# Redesigning a nanobody against a RelE/ParE family toxin

The target, a bacterial type II toxin-antitoxin system RelE/ParE family toxin: MFSIEYYNEAVQRDILALPAPLLARYAGLTRRMTIDGPNLAEPHTKAFGDGLFELRLKATNGIARVFYCTLVGRRIVMLHGSVKKTQTTPVRHRRLAEIRMRNVKKC

The starting nanobody, numbered sequentially rather than by an antibody scheme: QVQLVESGGGLVQPGGSLRLSCAASRSLNSGWEMGWYRQAPGKERESVASHPGDEPPGYADSVKGRFTISRDNAKNTVYLQMNSLKPEDTAVYYCTTWDIISLQDSWGQGTQVTVSS

In silico complex, binder last:
């Protein structure tokens, strides 16, 4: 069984600010991750290698992405969430997640 | 962490009915899994009913047709309607949810249901 945690309070706050339909998808998929592991396969998750993943949330009101990584001991860390179309590019979101993954893996 | 408070337990005769309520301290998003477990003295805690949000509810075989789980998202409350109660239904009933604030299961303190002549 896997455990899941947030990188910090800011990541938690940003993810919990998602619109209700996307939060419903988040709840269902994170519960499945505790049972089935970090890779739920497409269309729900995408693996980037090195233990970095993206959770893909889709509902009628939009999409959101949550980056997360795996650590030894069946641990999952939520690194960064983003909601709907924004002015920021996908590269910024992935790079932030990669920096945070490096930080958690130092421990 | 979401706080869950059960109510509606009590003493009832065999064949009777009770309605359990579980009030959550936060909004119950339609996708949040809510459930009822029970534990009789000297026995392991067992699943009774689950409401996985956007999928049909699930029930333990021992309660199918007698128990109904439902939810009222406007009141942040989940219910367990228990009909045709039997002595073997005697247990402490716990409400639970997958809490995305803590990413852990949250549990209520439980409510006693006693079915006895």
């Amino acid at each position: 069984m896997f455990s899941i945690e947030y990188y910090n309070e800011a990541v938690q706050r940003d993810i919990l600010a998602l619109p209700a339909p996307l939060l419903a998808r988040y709840a269902g998929l994170t519960r499945r991750m505790t049972i089935d592991g970090p890779n739920l396969a497409e269309p729900h998750t995408k693996a980037f290698g090195d233990g970095l993943f993206e959770l893909r949330l889709k509902a009628t009101n939009g999409i959101a992405r949550v980056f997360y990584c795996t650590l030894v001991g069946r641990r999952i860390v939520m690194l960064h969430g983003s909601v709907k179309k924004t002015q920021t590019t996908p590269v910024r979101h992935r790079r932030l997640a990669e920096i945070r993954m490096r930080n958690v893996k130092k421990c | 962490q979401v706080q869950l408070v059960e109510s509606g337990g009590g003493l009832v005769q065999p064949g009777g009915s009770l309605r359990l309520s579980c009030a959550a301290s936060r909004s119950l998003n339609s996708g949040w899994e809510m459930g009822w477990y029970r534990q009789a003295p000297g026995k392991e805690r067992e699943s009774v009913a689950s409401h996985p949000g956007d999928e049909p509810p699930g029930y333990a075989d021992s309660v199918k047709g007698r128990f109904t789980i439902s939810r009222d998202n406007a009141k942040n409350t989940v219910y367990l309607q228990m009909n045709s109660l039997k002595p073997e239904d005697t247990a402490v009933y716990y409400c639970t949810t997958w809490d995305i604030i803590s990413l852990q299961d949250s549990w209520g303190q439980g409510t006693q249901v006693t079915v006895s002549s």

All structures and effects on binding described here are computed, not measured.

## Round 1: G to R at position 31, I to P at 100, L to P at 103

In the binder, CDR1 residue G31 grazes target A24, A27 and G28. In CDR3, I100 packs against target L16, Y26 and A27 and makes a backbone hydrogen bond to Y6, while L103 covers target I4, E5, Y6 and T30.

Predicted binding worsens sharply, and no reliable pose emerges. Proline lacks a backbone NH and restricts loop shape, which may disrupt CDR3. The starting design remains the parent, the best design so far.

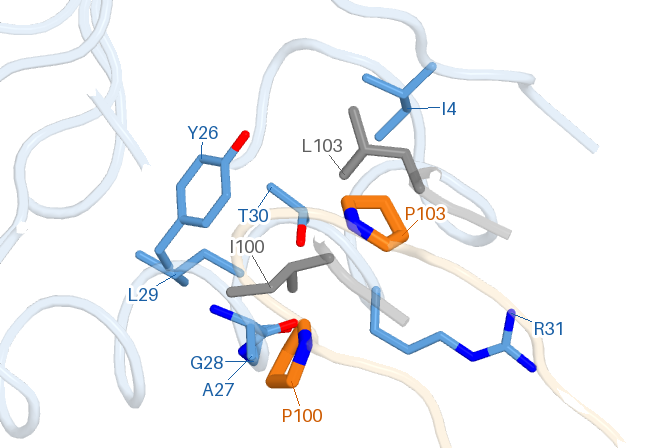
Binder replacements L103P and I100P on the parent's pose near target I4, Y26 and A27, with old side chains gray, new ones orange and target residues blue. These views use one predicted model apiece and draw its polar contacts as dashes; a bond that most other predictions lack is treated as absent in the text.

## Round 2: I to V at position 101, L to I at 103, D to N at 105

The binder's I101 touches target L16 and hydrogen-bonds through its backbone to Q12. Binder L103 covers the target's I4–Y6 strand, and D105 forms a salt bridge with target R31.

Modelled engagement falls far below the parent's, with no dependable pose. These conservative replacements remove a charge and move a side-chain branch toward the backbone; either could matter.

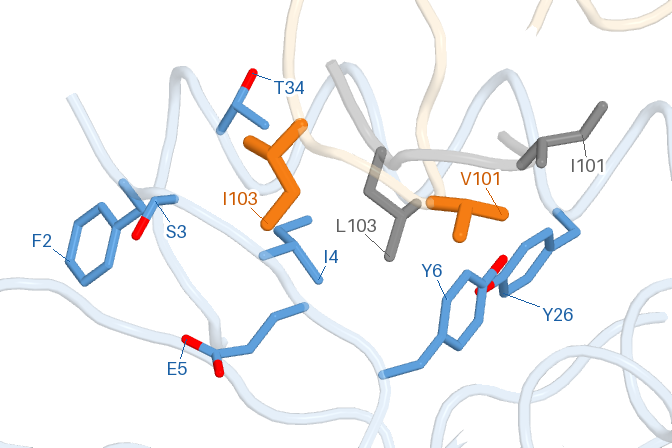
L103I and I101V on the parent's pose, near target I4, Y6 and Y26.

## Round 3: E to G at position 33, I to L at 101, L to I at 103

Binder E33, in CDR1, brushes target R31, while I101 and L103 rest on the target's L16 and strand, respectively.

The model suggests these replacements greatly hinder recognition, and it cannot place the binder confidently. Isoleucine at 103 recurs, hinting that shape matters beyond hydrophobicity, although it is never tested alone.

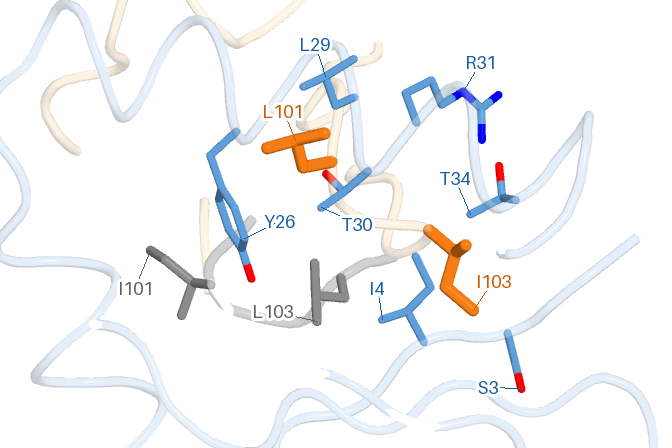
L103I and I101L on the parent's pose, near target I4, Y26 and T30.

## Round 4: E to N at position 33, I to D at 101, L to N at 103

The same binder residues change: E33 beside target R31, I101 on target L16, and L103 on the strand.

Predicted binding is far worse than the parent's, and the pose is unresolved. Polar groups at 101 and 103 would probably shed water without finding enough compensating partners.

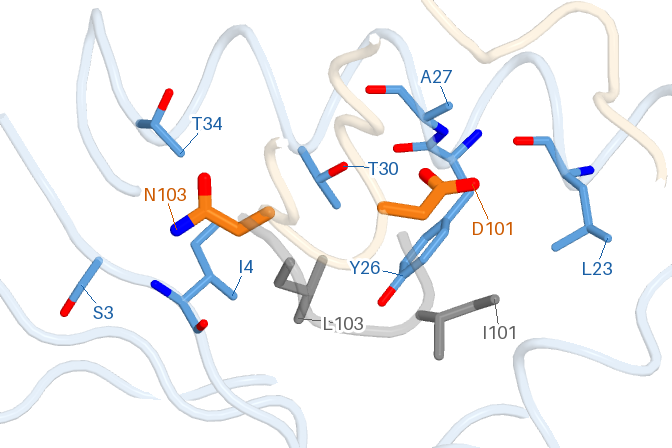
L103N and I101D on the parent's pose, near target I4, Y26 and T30.

## Round 5: N to S at position 29, E to D at 33, I to T at 101, L to F at 103

Binder N29, in CDR1, packs on target A20 and hydrogen-bonds to its backbone. Binder E33, I101 and L103 lie by target R31, L16 and the strand, respectively.

This combination is predicted to be detrimental, so the parent stays. Binder F103 additionally reaches target Y26 and M78, but S29 and T101 lose the hydrogen bonds at their positions, and D33 makes only glancing contact. Those losses may outweigh the broader packing.

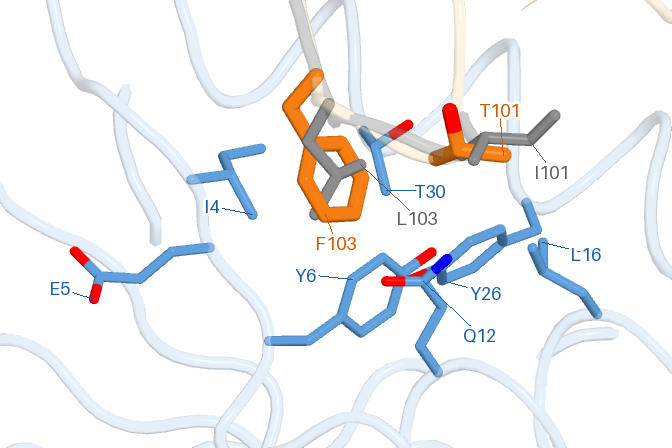
L103F and I101T with target I4, Y6, Q12, L16 and Y26.

## Round 6: G to S at position 31, I to F at 100, I to S at 101, L to V at 103

Binder G31 skims the target helix around A27, while I100, I101 and L103 form a hydrophobic cluster against target L16, Y26 and the strand.

The expected effect is much weaker binding, without a credible pose. Enlarging one member of the cluster while shrinking two may spoil its fit.

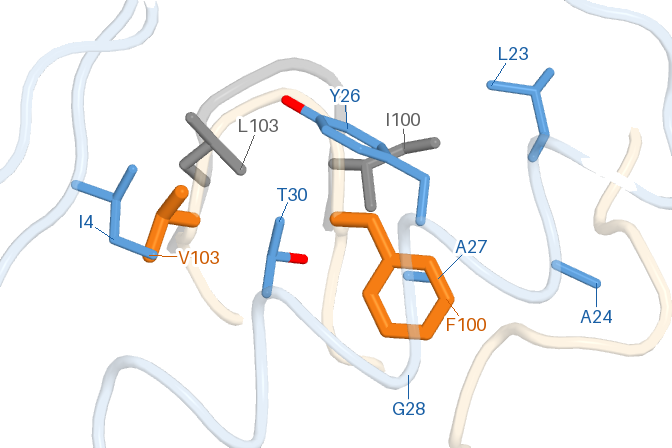
I100F and L103V on the parent's pose, near target I4, L23, Y26 and A27.

## Round 7: E to A at position 55, I to L at 100, L to F at 103

Binder E55, in CDR2, has no lasting target contact. Binder I100 sits on target L16, Y26 and A27, and L103 on the strand and T30.

Predicted binding improves greatly, and this variant becomes the parent. Binder L100 keeps the backbone bond to target Y6 and adds L23, while F103 gains target Y26 but loses E5. Binder A55 still makes no steady contact. Elsewhere, binder W32 meets target L16 and E33 forms a salt bridge with target R31, while binder I101 trades its Q12 bond and L16 contact for packing on Q12.

Fuller coverage of the hydrophobic surface is the likely reason. F103 also appears in round 5, however, so the credit belongs to the combination.

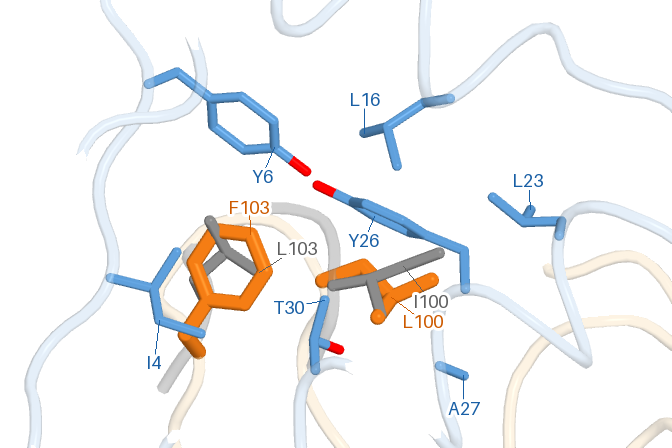
I100L and L103F with target I4, Y6, L16, L23 and Y26.

## Round 8: G to Y at position 31, P to L at 52, I to T at 101

Binder G31 only skirts target A20, L23, A24 and A27. CDR2 residue P52 has no steady partner, and I101 packs on target Q12.

Modelled engagement improves, giving a new parent with a shifted pose. Binder Y31 covers target L16 and L23, L52 covers L23 and A24, and T101 restores the backbone bond to Q12. Binder A55 now meets target A20, and T96 and T97 hydrogen-bond to target R31, while the binder's W32 packing and E33 salt bridge disappear. Recruiting CDR1 and CDR2 to the nonpolar helix face plausibly explains the gain.

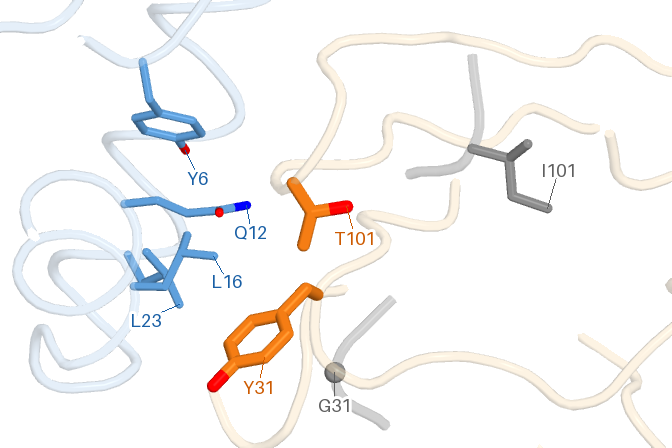
G31Y and I101T with target Y6, Q12, L16 and L23, the old binder laid onto the new pose.

## Round 9: T to E at position 97, L to W at 100, F to S at 103

Binder T97 bonds through its backbone to target R31. Binder L100 and F103 flank target Y26, reaching L23 and the strand, respectively.

The model suggests recognition suffers badly, and it finds no convincing pose. Tryptophan may crowd the site at 100, while serine gives up the ring's packing at 103.

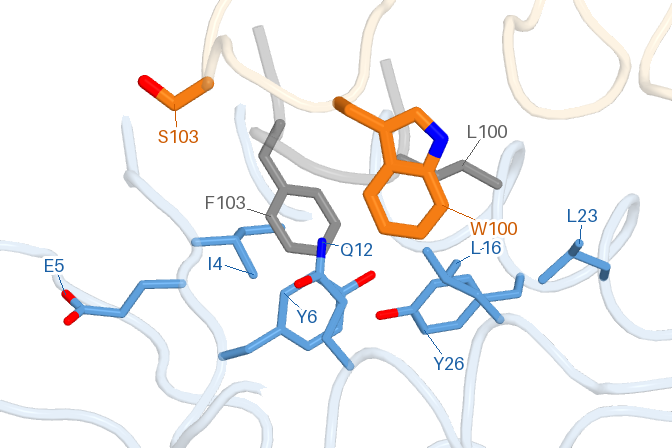
L100W and F103S on the parent's pose, near target I4, Y6, L23 and Y26.

## Round 10: Y to L at position 31, P to A at 57, W to Y at 98, D to S at 105

Binder Y31 covers target L16 and L23, P57 has no steady contact, and D105 pairs with target R31. Binder W98 lies across target A27, T30, R31 and T34, hydrogen-bonding to T30 and the A27 backbone.

Predicted binding is on par with the parent's, and the parent is retained. Binder Y98 loses target T34 and the A27 bond, but keeps the T30 bond and adds one to the R31 backbone. Binder S105 hydrogen-bonds to target R31, though T97 no longer does; L31 packs only lightly, and A57 stays clear. An aromatic ring with a polar group seems able to stand in for tryptophan.

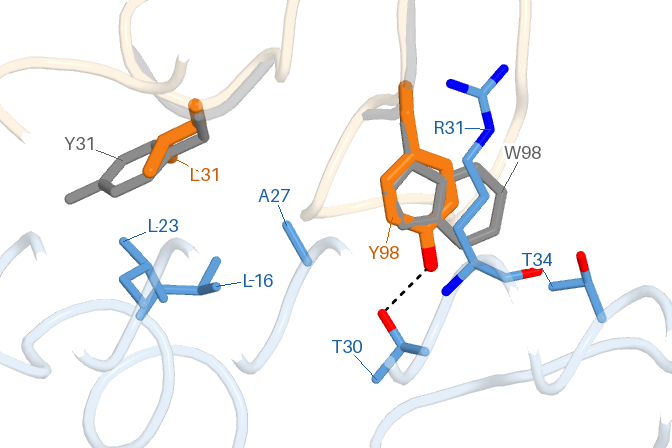
W98Y and Y31L with target L16, L23, A27, T30 and R31.

## Round 11: D to T at position 54, L to F at 100, T to P at 101, F to W at 103

Binder D54 grazes target A20, L100 and F103 pack around target Y26, and the T101 backbone bonds to target Q12.

These replacements are predicted to be highly detrimental, leaving the pose uncertain. Two bulkier side chains beside a rigid proline may be more than the loop can accommodate.

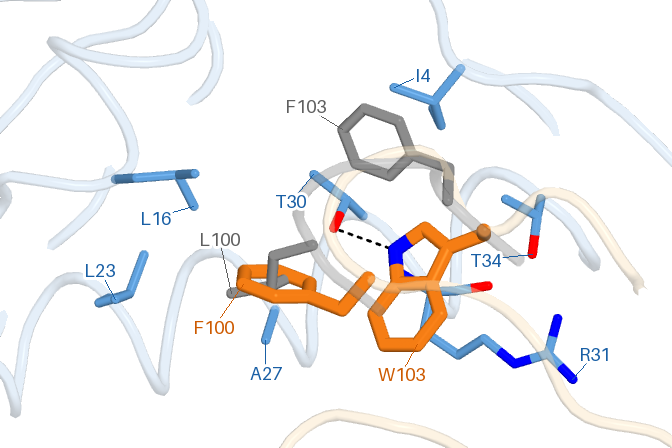
F103W and L100F with target I4, L16, L23 and T30.

## Round 12: Y to D at position 31, L to V at 52, T to S at 96

Binder Y31 and L52 share target L23, while T96 packs against and hydrogen-bonds to target R31.

Binding is expected to weaken greatly, and no trustworthy pose appears. Aspartate brings charge to a leucine patch, and valine may be too short to reach the helix.

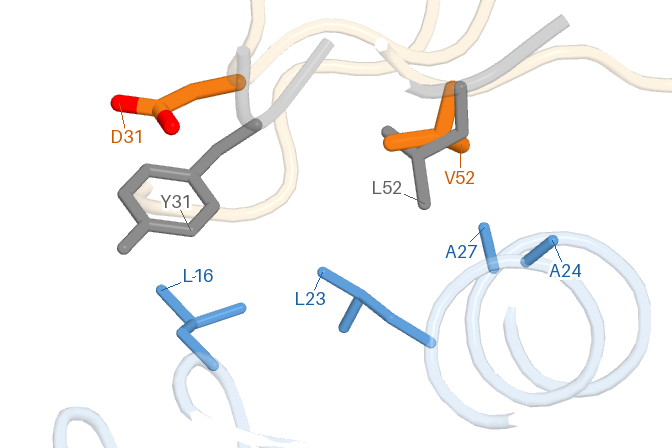
L52V and Y31D with target L16, L23, A24 and A27.

## Round 13: Y to H at position 31, L to S at 100, F to W at 103

Binder Y31 and L100 both cover target L16 and L23, and F103 spans the target's strand, Y26 and T30.

Predicted binding drops steeply, with no settled pose. Histidine and serine probably cover the leucines poorly, and tryptophan may be oversized at 103.

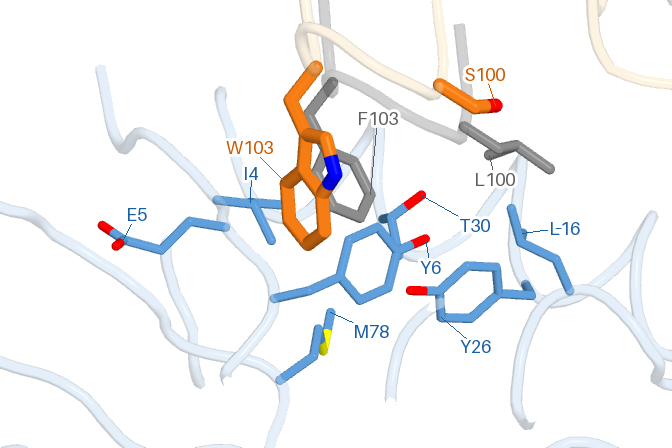
F103W and L100S on the parent's pose, near target I4, Y6, L16 and Y26.

## Round 14: E to I at position 33, L to Y at 52, S to Y at 102

Binder E33 packs on target A27, L52 on target L23 and A24, and S102 just brushes target I4.

Modelled engagement is much reduced. Binder I33 and Y102 keep their predecessors' contacts, while Y52 holds target A24 but loses L23. That loss may contribute, but the contacts do not explain so large a decline.

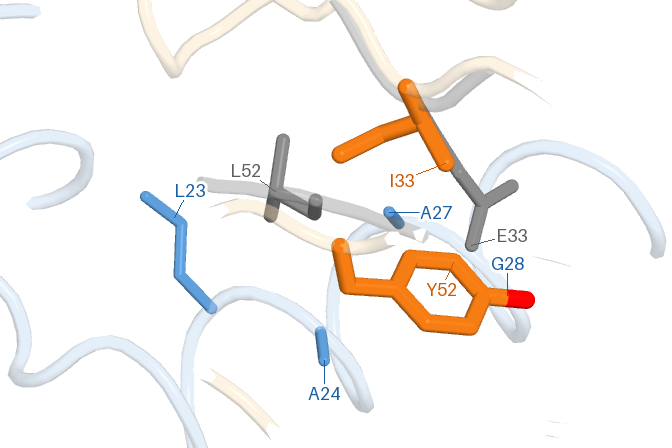
L52Y and E33I with target L23, A24, A27 and G28.

## Round 15: L to W at position 52, T to G at 97, L to M at 100

Binder L52 and L100 converge on target L23, and the T97 backbone bonds to target R31.

The model suggests recognition is strongly hindered. Binder M100 keeps its bond to target Y6 but loses L16 and L23, and G97 loses the R31 bond. Binder W52 exchanges target A24 for A20, and T101 picks up target L16. Thinner packing at 100 and a floppier backbone at 97 are plausible causes.

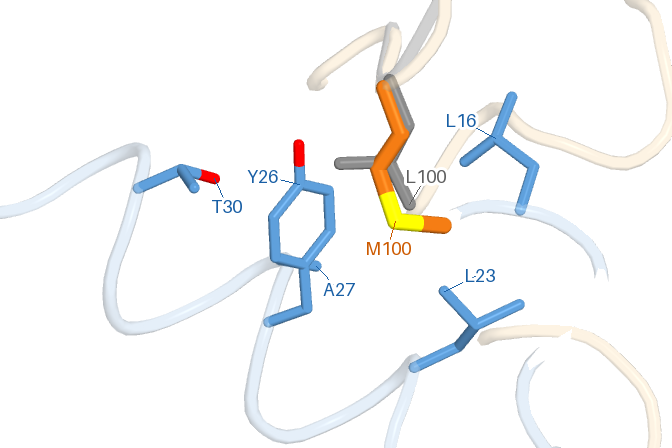
L100M with target L16, L23, Y26, A27 and T30.

## Round 16: T to Y at position 96, W to N at 98, T to S at 101

Binder T96 bonds to target R31, W98 spans the target helix from A27 to T34, and T101 bonds to target Q12.

Predicted binding is far below the parent's. Binder Y96 and S101 preserve their positions' bonds, but N98 has no stable contact, and T97, L100 and F103 each lose one. Binder E33 and Y37 newly engage target R31, apparently without making up for the missing ring at 98.

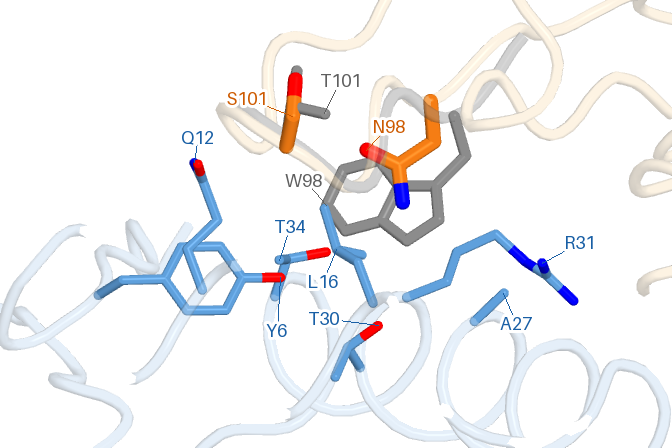
W98N and T101S with target Q12, A27, T30, R31 and T34.

## Round 17: E to Y at position 33, G to P at 53, D to G at 54, G to D at 58

Binder E33 rests on target A27. In CDR2, D54 grazes target A20, while G53 and G58 lack steady contacts.

This set is predicted to be beneficial and becomes the parent. Binder Y33 covers target A27 and G28, where glycine leaves room for a ring. Binder P53 and G54 lightly touch target A20, and D58 grazes target R25. Target L16 passes from binder L100 to T101. The added packing may help, as may a reshaped CDR2, but their contributions cannot be separated.

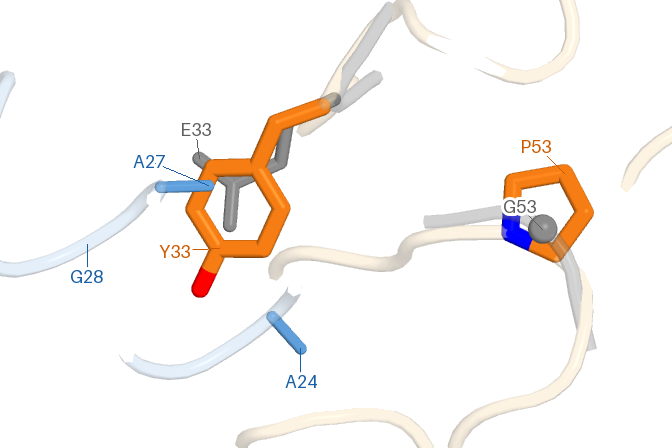
E33Y and G53P with target A24, A27 and G28.

## Round 18: Y to V at position 31, Y to V at 33, L to R at 100, F to I at 103

Binder Y31 covers target L16 and L23, and Y33 covers target A27 and G28. Binder L100 and F103 flank target Y26, with F103 also reaching M78.

The expected result is far weaker binding, with no reliable pose. Removing the rings and placing a charge at 100 probably dismantles the hydrophobic interface.

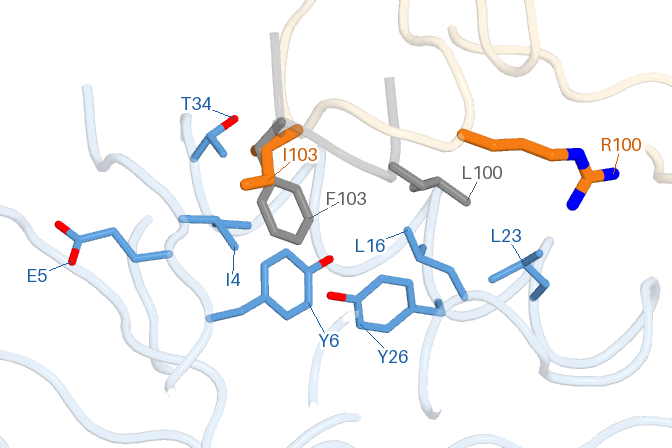
F103I and L100R with target I4, Y6, L23 and Y26.

## What this target wants from a binder

The best design comes from round 17 and retains the replacements of rounds 7 and 8. Its interface is confidently modelled, and its predicted binding far exceeds that of the starting design.

Final sequence: QVQLVESGGGLVQPGGSLRLSCAASRSLNSYWYMGWYRQAPGKERESVASHLPGAPPDYADSVKGRFTISRDNAKNTVYLQMNSLKPEDTAVYYCTTWDLTSFQDSWGQGTQVTVSS

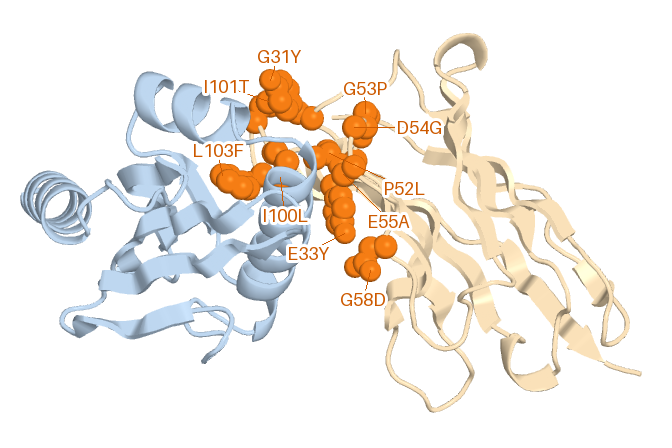
The final complex, with the target pale blue, the binder pale orange and side chains that differ from the start as orange spheres.

The predictions favor a CDR3 that bridges the target's strand and helices. Leucine at binder position 100 packs on target L23, Y26 and A27, and phenylalanine at 103 covers the strand, Y26, T30 and M78. Position 98 suits an aromatic hydrogen-bond donor, tryptophan or apparently tyrosine. Backbone bonds from binder L100 and T101 hold target Y6 and Q12, while binder T96, T97 and D105 offer polar partners to target R31.

Around this core, the predictions favor nonpolar coverage of the helical face, with tyrosines at binder positions 31 and 33, leucine at 52 and alanine at 55. They disfavor sets that put proline at 100, 101 or 103, charge at 31 or 100, a small polar residue at 98, 100 or 103, larger rings at 52 or 100, or isoleucine, valine or tryptophan at 103. Because replacements always come in groups, each of these preferences is an inference.